Mutations in a nanobody designed against a Rhodococcus DUF3263 protein

The target was the DUF3263 domain-containing protein from Rhodococcus: MTREELDMLDFAVKWAPFGGGDEHILPEFGIFPAVFYRRLQRLLARHATVDDSVRLRLDELCTNKLAPAPTGRKRSYSRVRTARSSTSPARTR

The starting nanobody, numbered sequentially along its chain, was: QLQLVESGGGLVQAGGSMRLSCAASRNIDFYQLGWHRQAPGKQRELVAKILVSLTTYADSVKGRFTISRDNTKNTVYLQMNSLKVEDTAVYYCAAYDLDDGETYWGQGTQVTVSS

Predicted starting complex, target first:
């Protein structure tokens, strides 16, 4: 285990009770949240000697963060940022 | 290879406090650390463990015991407050290697709580 891996593990255990620390990942590590969780998942698999209860909780967190977006749900704020506003105003979910 | 030496045990009155220390023979940064105890006629049980900054406690000691570590001194501590007769046991320091899964144990220190 490297120092960087230990720092990622520390961050993950600190923020897991709050659903993760996604807003802090880029400033702290210089990587996007998806990259962080993929690396954390690999770290947990490579060091299967991490305590089982912590590993299971962090594995669940990584799985949730790396899962595809639920079907039928869209990221509306990303679409609102389009520079053009020529689209119809009536939209239903 | 990793050696652990507990200290700080002894006799204490119920309601009192005691701090256990565990000195490691080398750097503990890459270890999960813990305290276990074994009362007479009982199985060894986990008391507290610390993985990096994450602490976990047995229900019987929550709010009374605090595990901490000082990596610069290669030492782990157990602060025991509001001690009960039921806390009487031999207390063992444990270190769990995060790379190979080896567990290292100290020889134990006796804690006796009298009423």
């Amino acid at each position: 285990m490297t120092r960087e891996e230990l720092d990622m593990l520390d961050f993950a255990v600190k923020w897991a009770p709050f659903g993760g620390g996604d807003e802090h990942i880029l400033p702290e590590f210089g990587i996007f949240p998806a990259v962080f969780y993929r690396r954390l998942q690999r770290l947990l698999a490579r060091h299967a000697t991490v305590d089982d209860s912590v590993r299971l909780r962090l594995d669940e967190l990584c799985t949730n963060k790396l899962a595809p977006a639920p079907t039928g749900r869209k990221r509306s704020y990303s679409r609102v940022r389009t520079a053009r506003s020529s689209t119809s105003p009536a939209r239903t979910r | 290879q990793l050696q652990l030496v507990e200290s700080g045990g002894g006799l204490v009155q119920a309601g009192g406090s005691m701090r256990l220390s565990c000195a490691a023979s080398r750097n503990i940064d890459f270890y999960q650390l813990g305290w276990h105890r074994q009362a007479p006629g009982k199985q060894r049980e986990l008391v507290a463990k610390i993985l990096v900054s994450l602490t976990t406690y047995a229900d019987s000691v929550k709010g009374r015991f605090t595990i901490s570590r000082d990596n610069t001194k290669n030492t782990v501590y157990l602060q025991m407050n509001s001690l009960k007769v039921e806390d009487t046991a031999v207390y063992y320091c444990a270190a769990y290697d995060l790379d190979d899964g080896e567990t290292y144990w100290g020889q134990g220190t006796q804690v006796t709580v009298s009423s």

Every structure described here, and every gain or loss in binding, was a computational estimate and not a measurement.

1. The mutation p.Asp99Ala, in the binder's CDR3, was predicted to impair binding severely relative to the starting design, which served as the template. Asp99 had rested against target Met1 and formed hydrogen bonds with that residue's backbone and with target His47. Alanine's methyl group cannot form such bonds, which may explain why the mutant could not be placed reliably on the target. The template kept its aspartate.

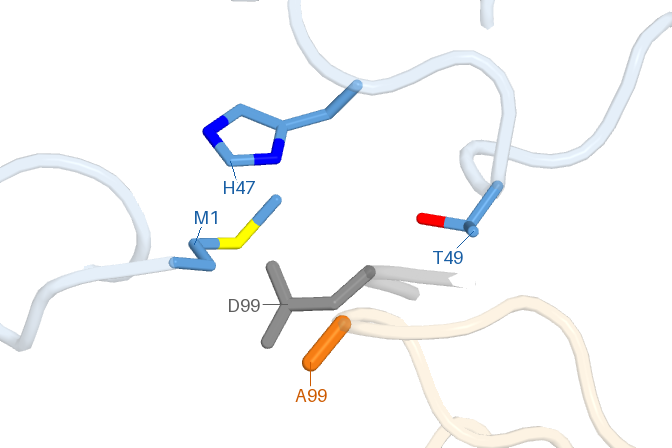
The p.Asp99Ala site, with the old side chain in gray, the new one in orange, and target Met1, His47 and Thr49 in blue. Throughout, dashed lines are the polar contacts of just the one model drawn; the description keeps to bonds found in a majority of the models.

2. With p.Ser53Phe in CDR2, predicted affinity was far lower than the template's. The small, polar serine had been hydrogen-bonded to Asp10 on a target helix, whereas the mutant had no well-defined binding position. A bulky ring with no hydroxyl was probably a poor neighbor for that carboxylate, and the mutation was dropped.

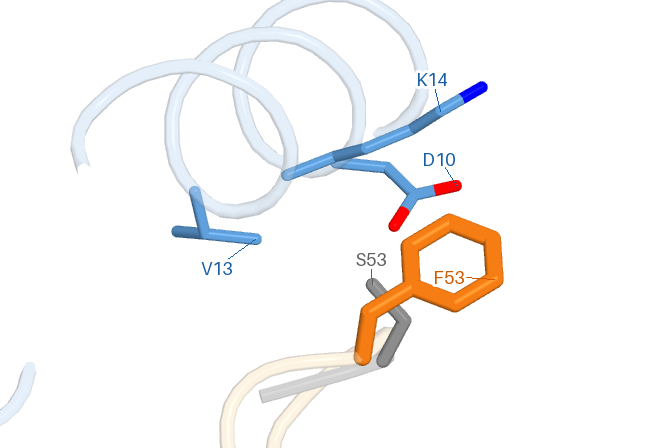
The p.Ser53Phe mutant laid onto the template's pose, with target Asp10, Val13 and Lys14.

3. Computed binding went down sharply with p.Phe30Leu in CDR1. The binder's phenylalanine had lain against the start of the target chain, touching Met1, Thr2, Arg3 and Leu6. With leucine, the arrangement of the complex became uncertain. Leucine is also hydrophobic but lacks a broad, flat face, so nonpolar character alone appeared insufficient for this patch. Phe30 stayed.

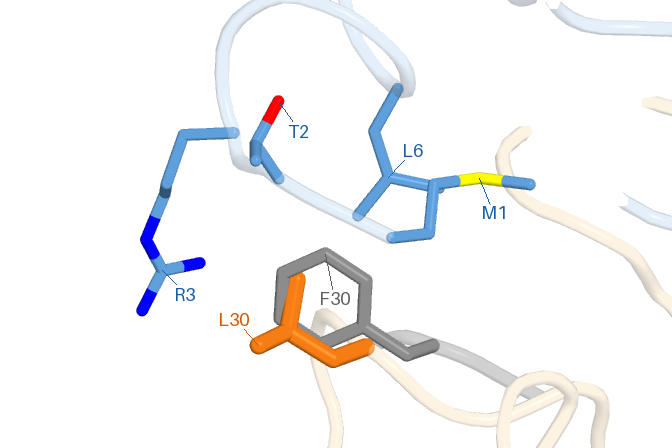
A close-up of p.Phe30Leu beside target Met1, Thr2, Arg3 and Leu6.

4. In CDR3, p.Tyr96Phe was predicted to weaken binding and was not kept. Tyr96 had no consistent contact with the target in this template, and the mutant yielded no dependable complex, so the contacts did not explain the loss. Since the two side chains differ only by a hydroxyl, a polar tip may have been useful here.

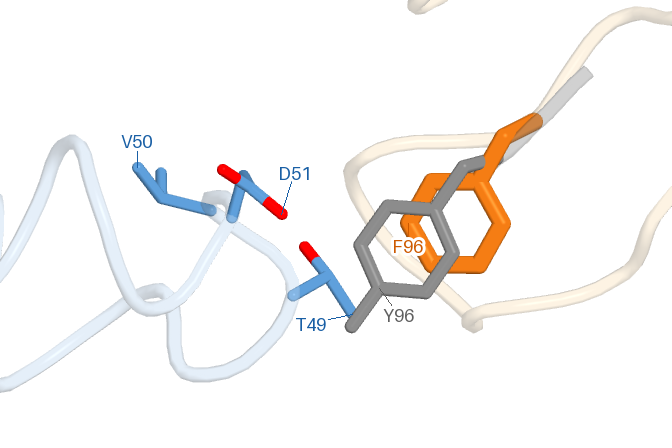
The p.Tyr96Phe site, shown with target Thr49, Val50 and Asp51.

5. Predicted affinity was much lower for p.Gly101Asn, also in CDR3. Gly101 had only grazed target Thr49, too little contact to account for the result, and the mutant's position on the target was unresolved. Glycine permits backbone angles that are harder for other residues to adopt, so a side chain here may have disturbed the loop's shape. The template was unchanged.

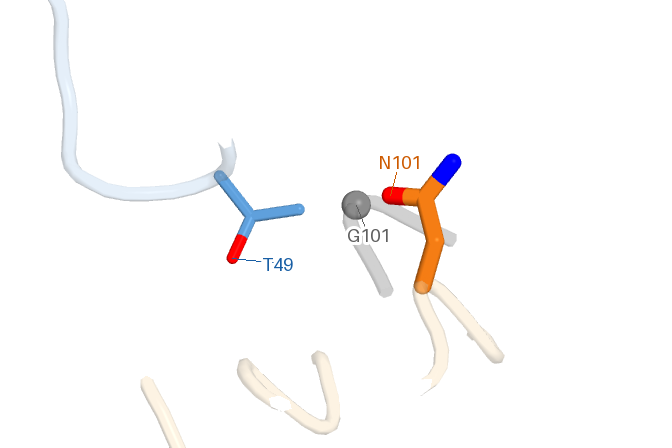
A close-up of p.Gly101Asn with target Thr49.

6. The CDR1 mutation p.Phe30Tyr was predicted to impair binding greatly. It retained the ring that had covered target Met1, Thr2, Arg3 and Leu6, yet no trustworthy binding geometry emerged. The added hydroxyl may have crowded the patch, or been shielded from water without finding a hydrogen-bond partner. Phenylalanine again remained in the template.

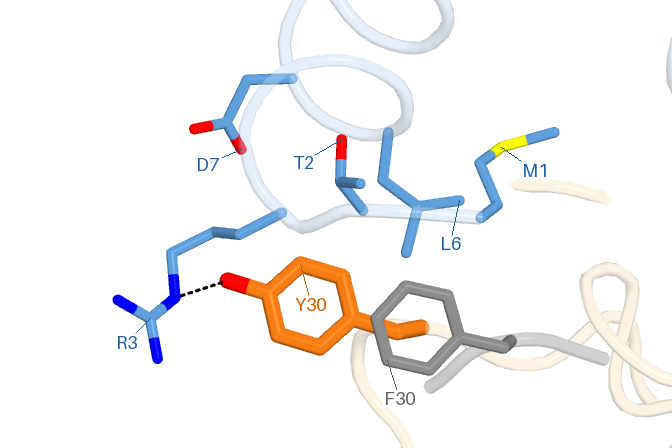
The p.Phe30Tyr site with target Met1, Thr2, Arg3, Leu6 and Asp7.

7. Computed binding went up with p.Asp99Asn in CDR3, and this mutant became the template. Asn99 kept the hydrogen bond to the backbone of target Met1, but lost aspartate's packing against Met1 and its bond to target His47. Binder Leu98 also stopped packing against Met1. The contacts therefore did not explain the gain. One possibility is that a neutral amide preserved the backbone bond while costing less to remove from water than a charged carboxylate.

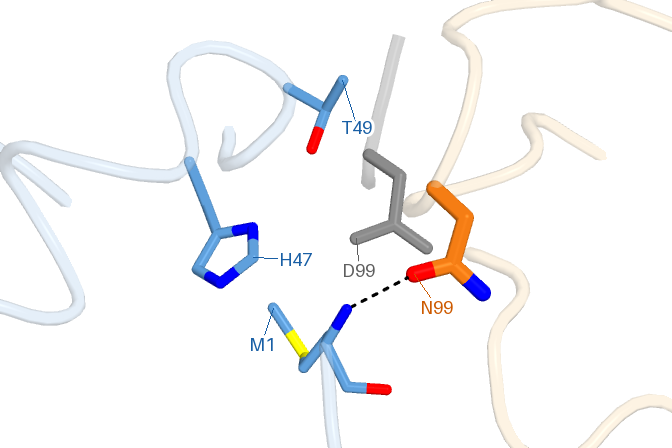
A close-up of p.Asp99Asn with target Met1, His47 and Thr49.

8. Against the new template, p.Leu98Ser in CDR3 was predicted to weaken binding substantially. Leu98 had used its backbone to form a hydrogen bond with target Thr49. Serine has the same backbone groups, but the mutant could not be positioned with any certainty. The leucine side chain may have helped hold the loop where that bond could form, and it was retained.

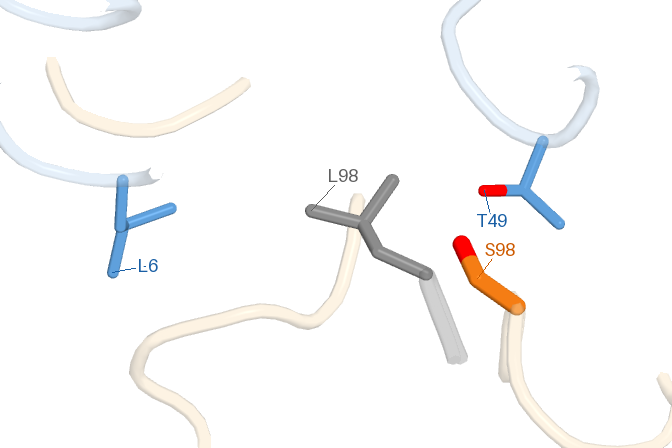
The p.Leu98Ser mutant superimposed on the template's pose, with target Leu6 and Thr49.

9. For p.Leu51Met in CDR2, predicted affinity was lower. Leu51 had sat against Val54 in a target helix, whereas methionine touched Val50 in a target loop instead. One hydrophobic contact was thus exchanged for another. The compact, branched leucine probably fitted the helix surface better than the longer, more flexible methionine, which was not carried forward.

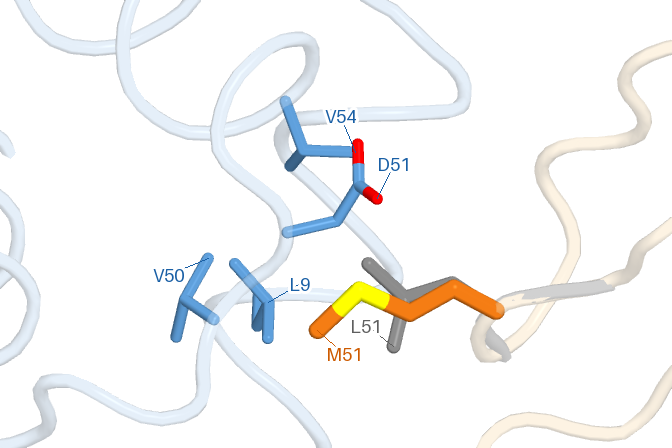
The p.Leu51Met site with target Leu9, Val50, Asp51 and Val54.

10. The CDR3 mutation p.Leu98Tyr sent computed binding steeply down. In the template, the backbone at this position bonded to target Thr49, but the mutant complex was too uncertain to show whether that bond survived. A large aromatic residue, like the small serine, was no substitute for leucine, which suggested a need for a particular shape and not simply for bulk. Leu98 stayed.

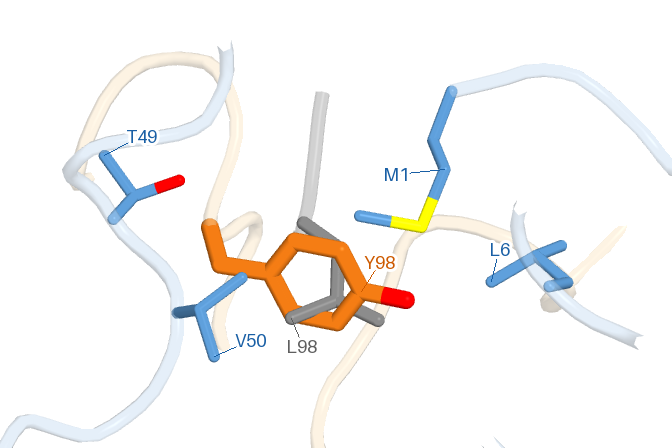
A close-up of p.Leu98Tyr with target Met1, Leu6, Thr49 and Val50.

11. At the same position, p.Leu98Arg was predicted to impair binding heavily and was discarded. Where leucine had made its backbone bond to target Thr49, arginine gave no reliable arrangement of the chains. Although that target loop carries the acidic Asp51 and Asp52, a long, positively charged side chain apparently could not do the job of a medium-sized nonpolar one.

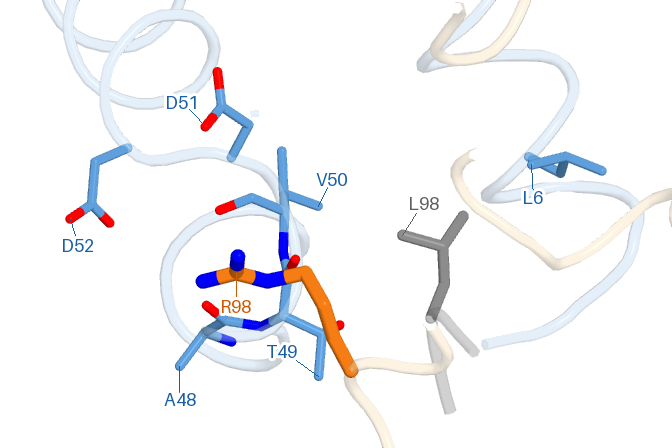
The p.Leu98Arg mutant laid onto the template's pose, with target Leu6, Ala48, Thr49, Val50, Asp51 and Asp52.

12. Predicted affinity was higher with p.Asp100Thr in CDR3, which joined Asn99 in the template. Neither the aspartate nor the threonine made a persistent contact with the target, so no direct interaction accounted for the gain. Removing a negative charge from an acidic loop may have helped, as may threonine's different backbone preferences.

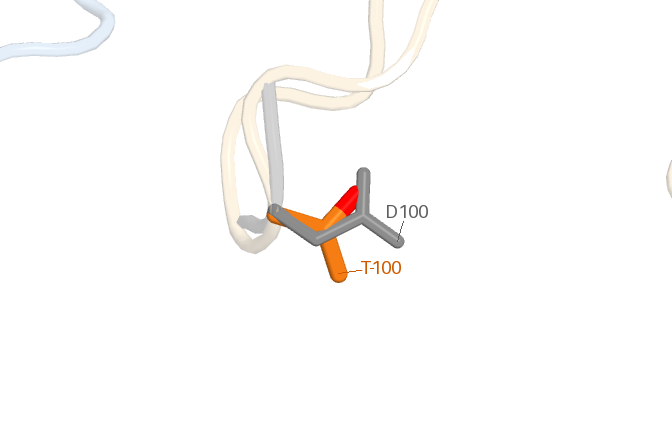
A close-up of p.Asp100Thr, with no target residue near enough to be drawn.

13. In CDR1, p.Asp29Phe was predicted to weaken binding markedly. Asp29 had both leaned on target Arg3 and formed a salt bridge with it. Phenylalanine still touched Arg3 and also reached target Leu6, but the charge pairing was gone. The extra nonpolar contact seemed a poor exchange for the salt bridge, and the template kept Asp29.

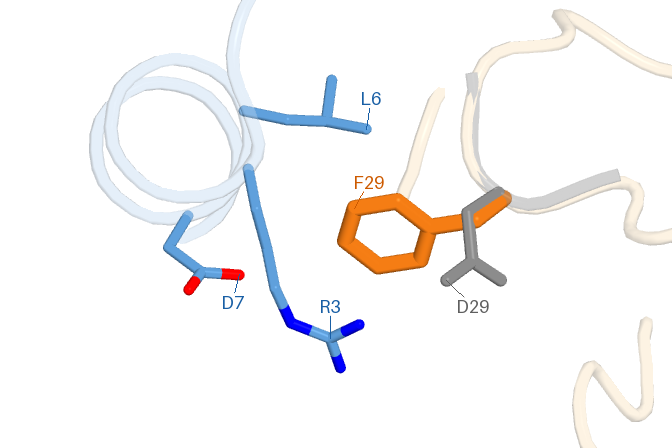
The p.Asp29Phe site with target Arg3, Leu6 and Asp7.

14. Computed binding fell far below the template's with p.Asn99Trp in CDR3. Asn99 had been hydrogen-bonded to the backbone of target Met1, and the tryptophan mutant had no convincing placement. Taken with the alanine and aspartate results, this suggested that the end of the target chain suited a compact polar partner, and that an indole ring was too large. Asn99 was retained.

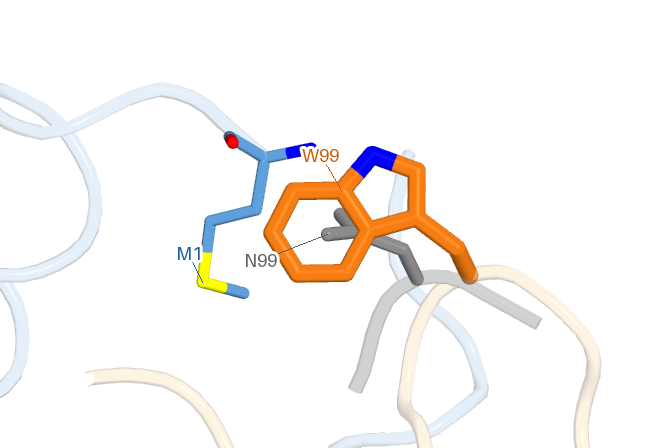
The p.Asn99Trp mutant overlaid on the template's pose, with target Met1.

15. The CDR1 mutant p.Phe30Ile had much lower predicted affinity and was set aside. Phenylalanine's packing across target Met1, Thr2, Arg3 and Leu6 gave way to a poorly determined complex. Isoleucine branches close to the backbone and probably could not spread over the same surface. With leucine and tyrosine also disfavored, the patch appeared to prefer an unsubstituted aromatic ring.

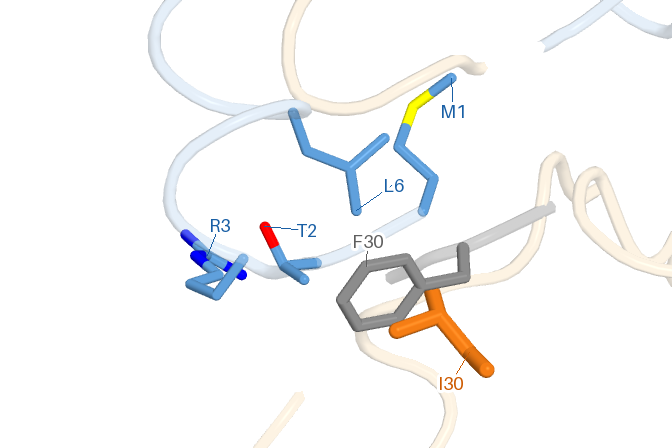
A close-up of p.Phe30Ile beside target Met1, Thr2, Arg3 and Leu6.

16. The mutation p.Asp97Ser, in CDR3, was predicted to improve binding and entered the template alongside Asn99 and Thr100. Both the old and the new residue merely brushed target Thr49, leaving the gain unexplained by contacts. Once again, however, a small neutral polar residue had replaced a CDR3 aspartate. Less repulsion within the loop, or from the acidic region around target Asp51, was a plausible cause.

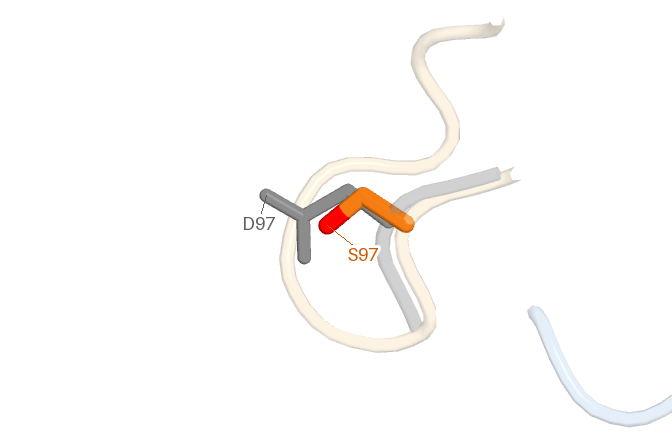
The p.Asp97Ser site, with no target residue close enough to be shown.

17. With p.Tyr96Lys in CDR3, binding was predicted to strengthen, and the mutant became the template. By this stage Tyr96 had come to rest against target Thr49. Lysine kept that packing and added a hydrogen bond to the Thr49 backbone and a salt bridge with target Asp51. Binder Gln32, in CDR1, also gained a hydrogen bond to Asp51. Lysine probably suited the site because its hydrocarbon stem could pack while its charged tip reached polar partners, consistent with the earlier loss on removing tyrosine's hydroxyl.

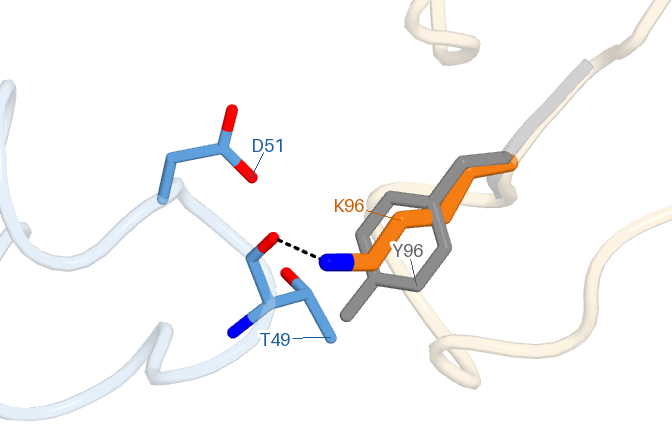
A close-up of p.Tyr96Lys with target Thr49 and Asp51.

The best design overall carried p.Tyr96Lys + p.Asp97Ser + p.Asp99Asn + p.Asp100Thr, all in CDR3. Its predicted affinity was far higher than that of the starting nanobody, and its interface was modelled with confidence.

Its sequence was: QLQLVESGGGLVQAGGSMRLSCAASRNIDFYQLGWHRQAPGKQRELVAKILVSLTTYADSVKGRFTISRDNTKNTVYLQMNSLKVEDTAVYYCAAKSLNTGETYWGQGTQVTVSS

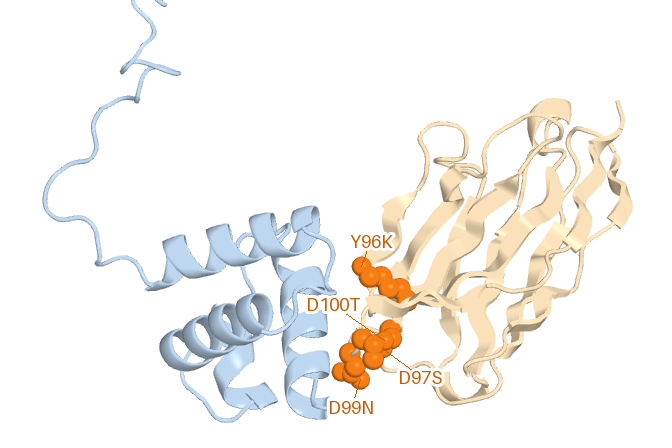
The whole final complex, with the target in pale blue, the binder in pale orange and the side chains that differ from the start as orange spheres.

For the target's N-terminus and helical surface, the predictions favored closely fitted side chains in CDR1 and CDR2. Binder Asp29 supplied a negative charge for target Arg3, and Phe30 laid a plain aromatic ring across target Met1, Thr2, Arg3 and Leu6. The branched binder Leu51 met target Leu9 and Val54 in the final model, and the small, polar Ser53 bonded to target Asp10. Binder Val52 added packing against target Leu6, Leu9 and Asp10, as did binder Leu54 against target Val13, although neither position was varied.

At the target loop containing Thr49 and Asp51, the predictions favored positive charge and hydrogen-bond donors in specific places. Binder Lys96 engaged both residues, with the unmutated binder Lys49 and Gln32 also meeting Asp51. Elsewhere in CDR3, the preferred residues were leucine at 98, whose backbone bonded to target Thr49, and a compact amide at 99 for the backbone of target Met1. Small neutral polar residues at 97 and 100 and glycine at 101 were favored despite having little or no contact.

The predictions argued against giving up the salt bridge at binder position 29, altering the ring at 30, putting methionine at 51, or adding bulk at 53, 99 or 101. They also disfavored losing the polar group at 96 or 99, replacing Leu98 with a small polar, aromatic or positively charged residue, and keeping the cluster of aspartates in CDR3.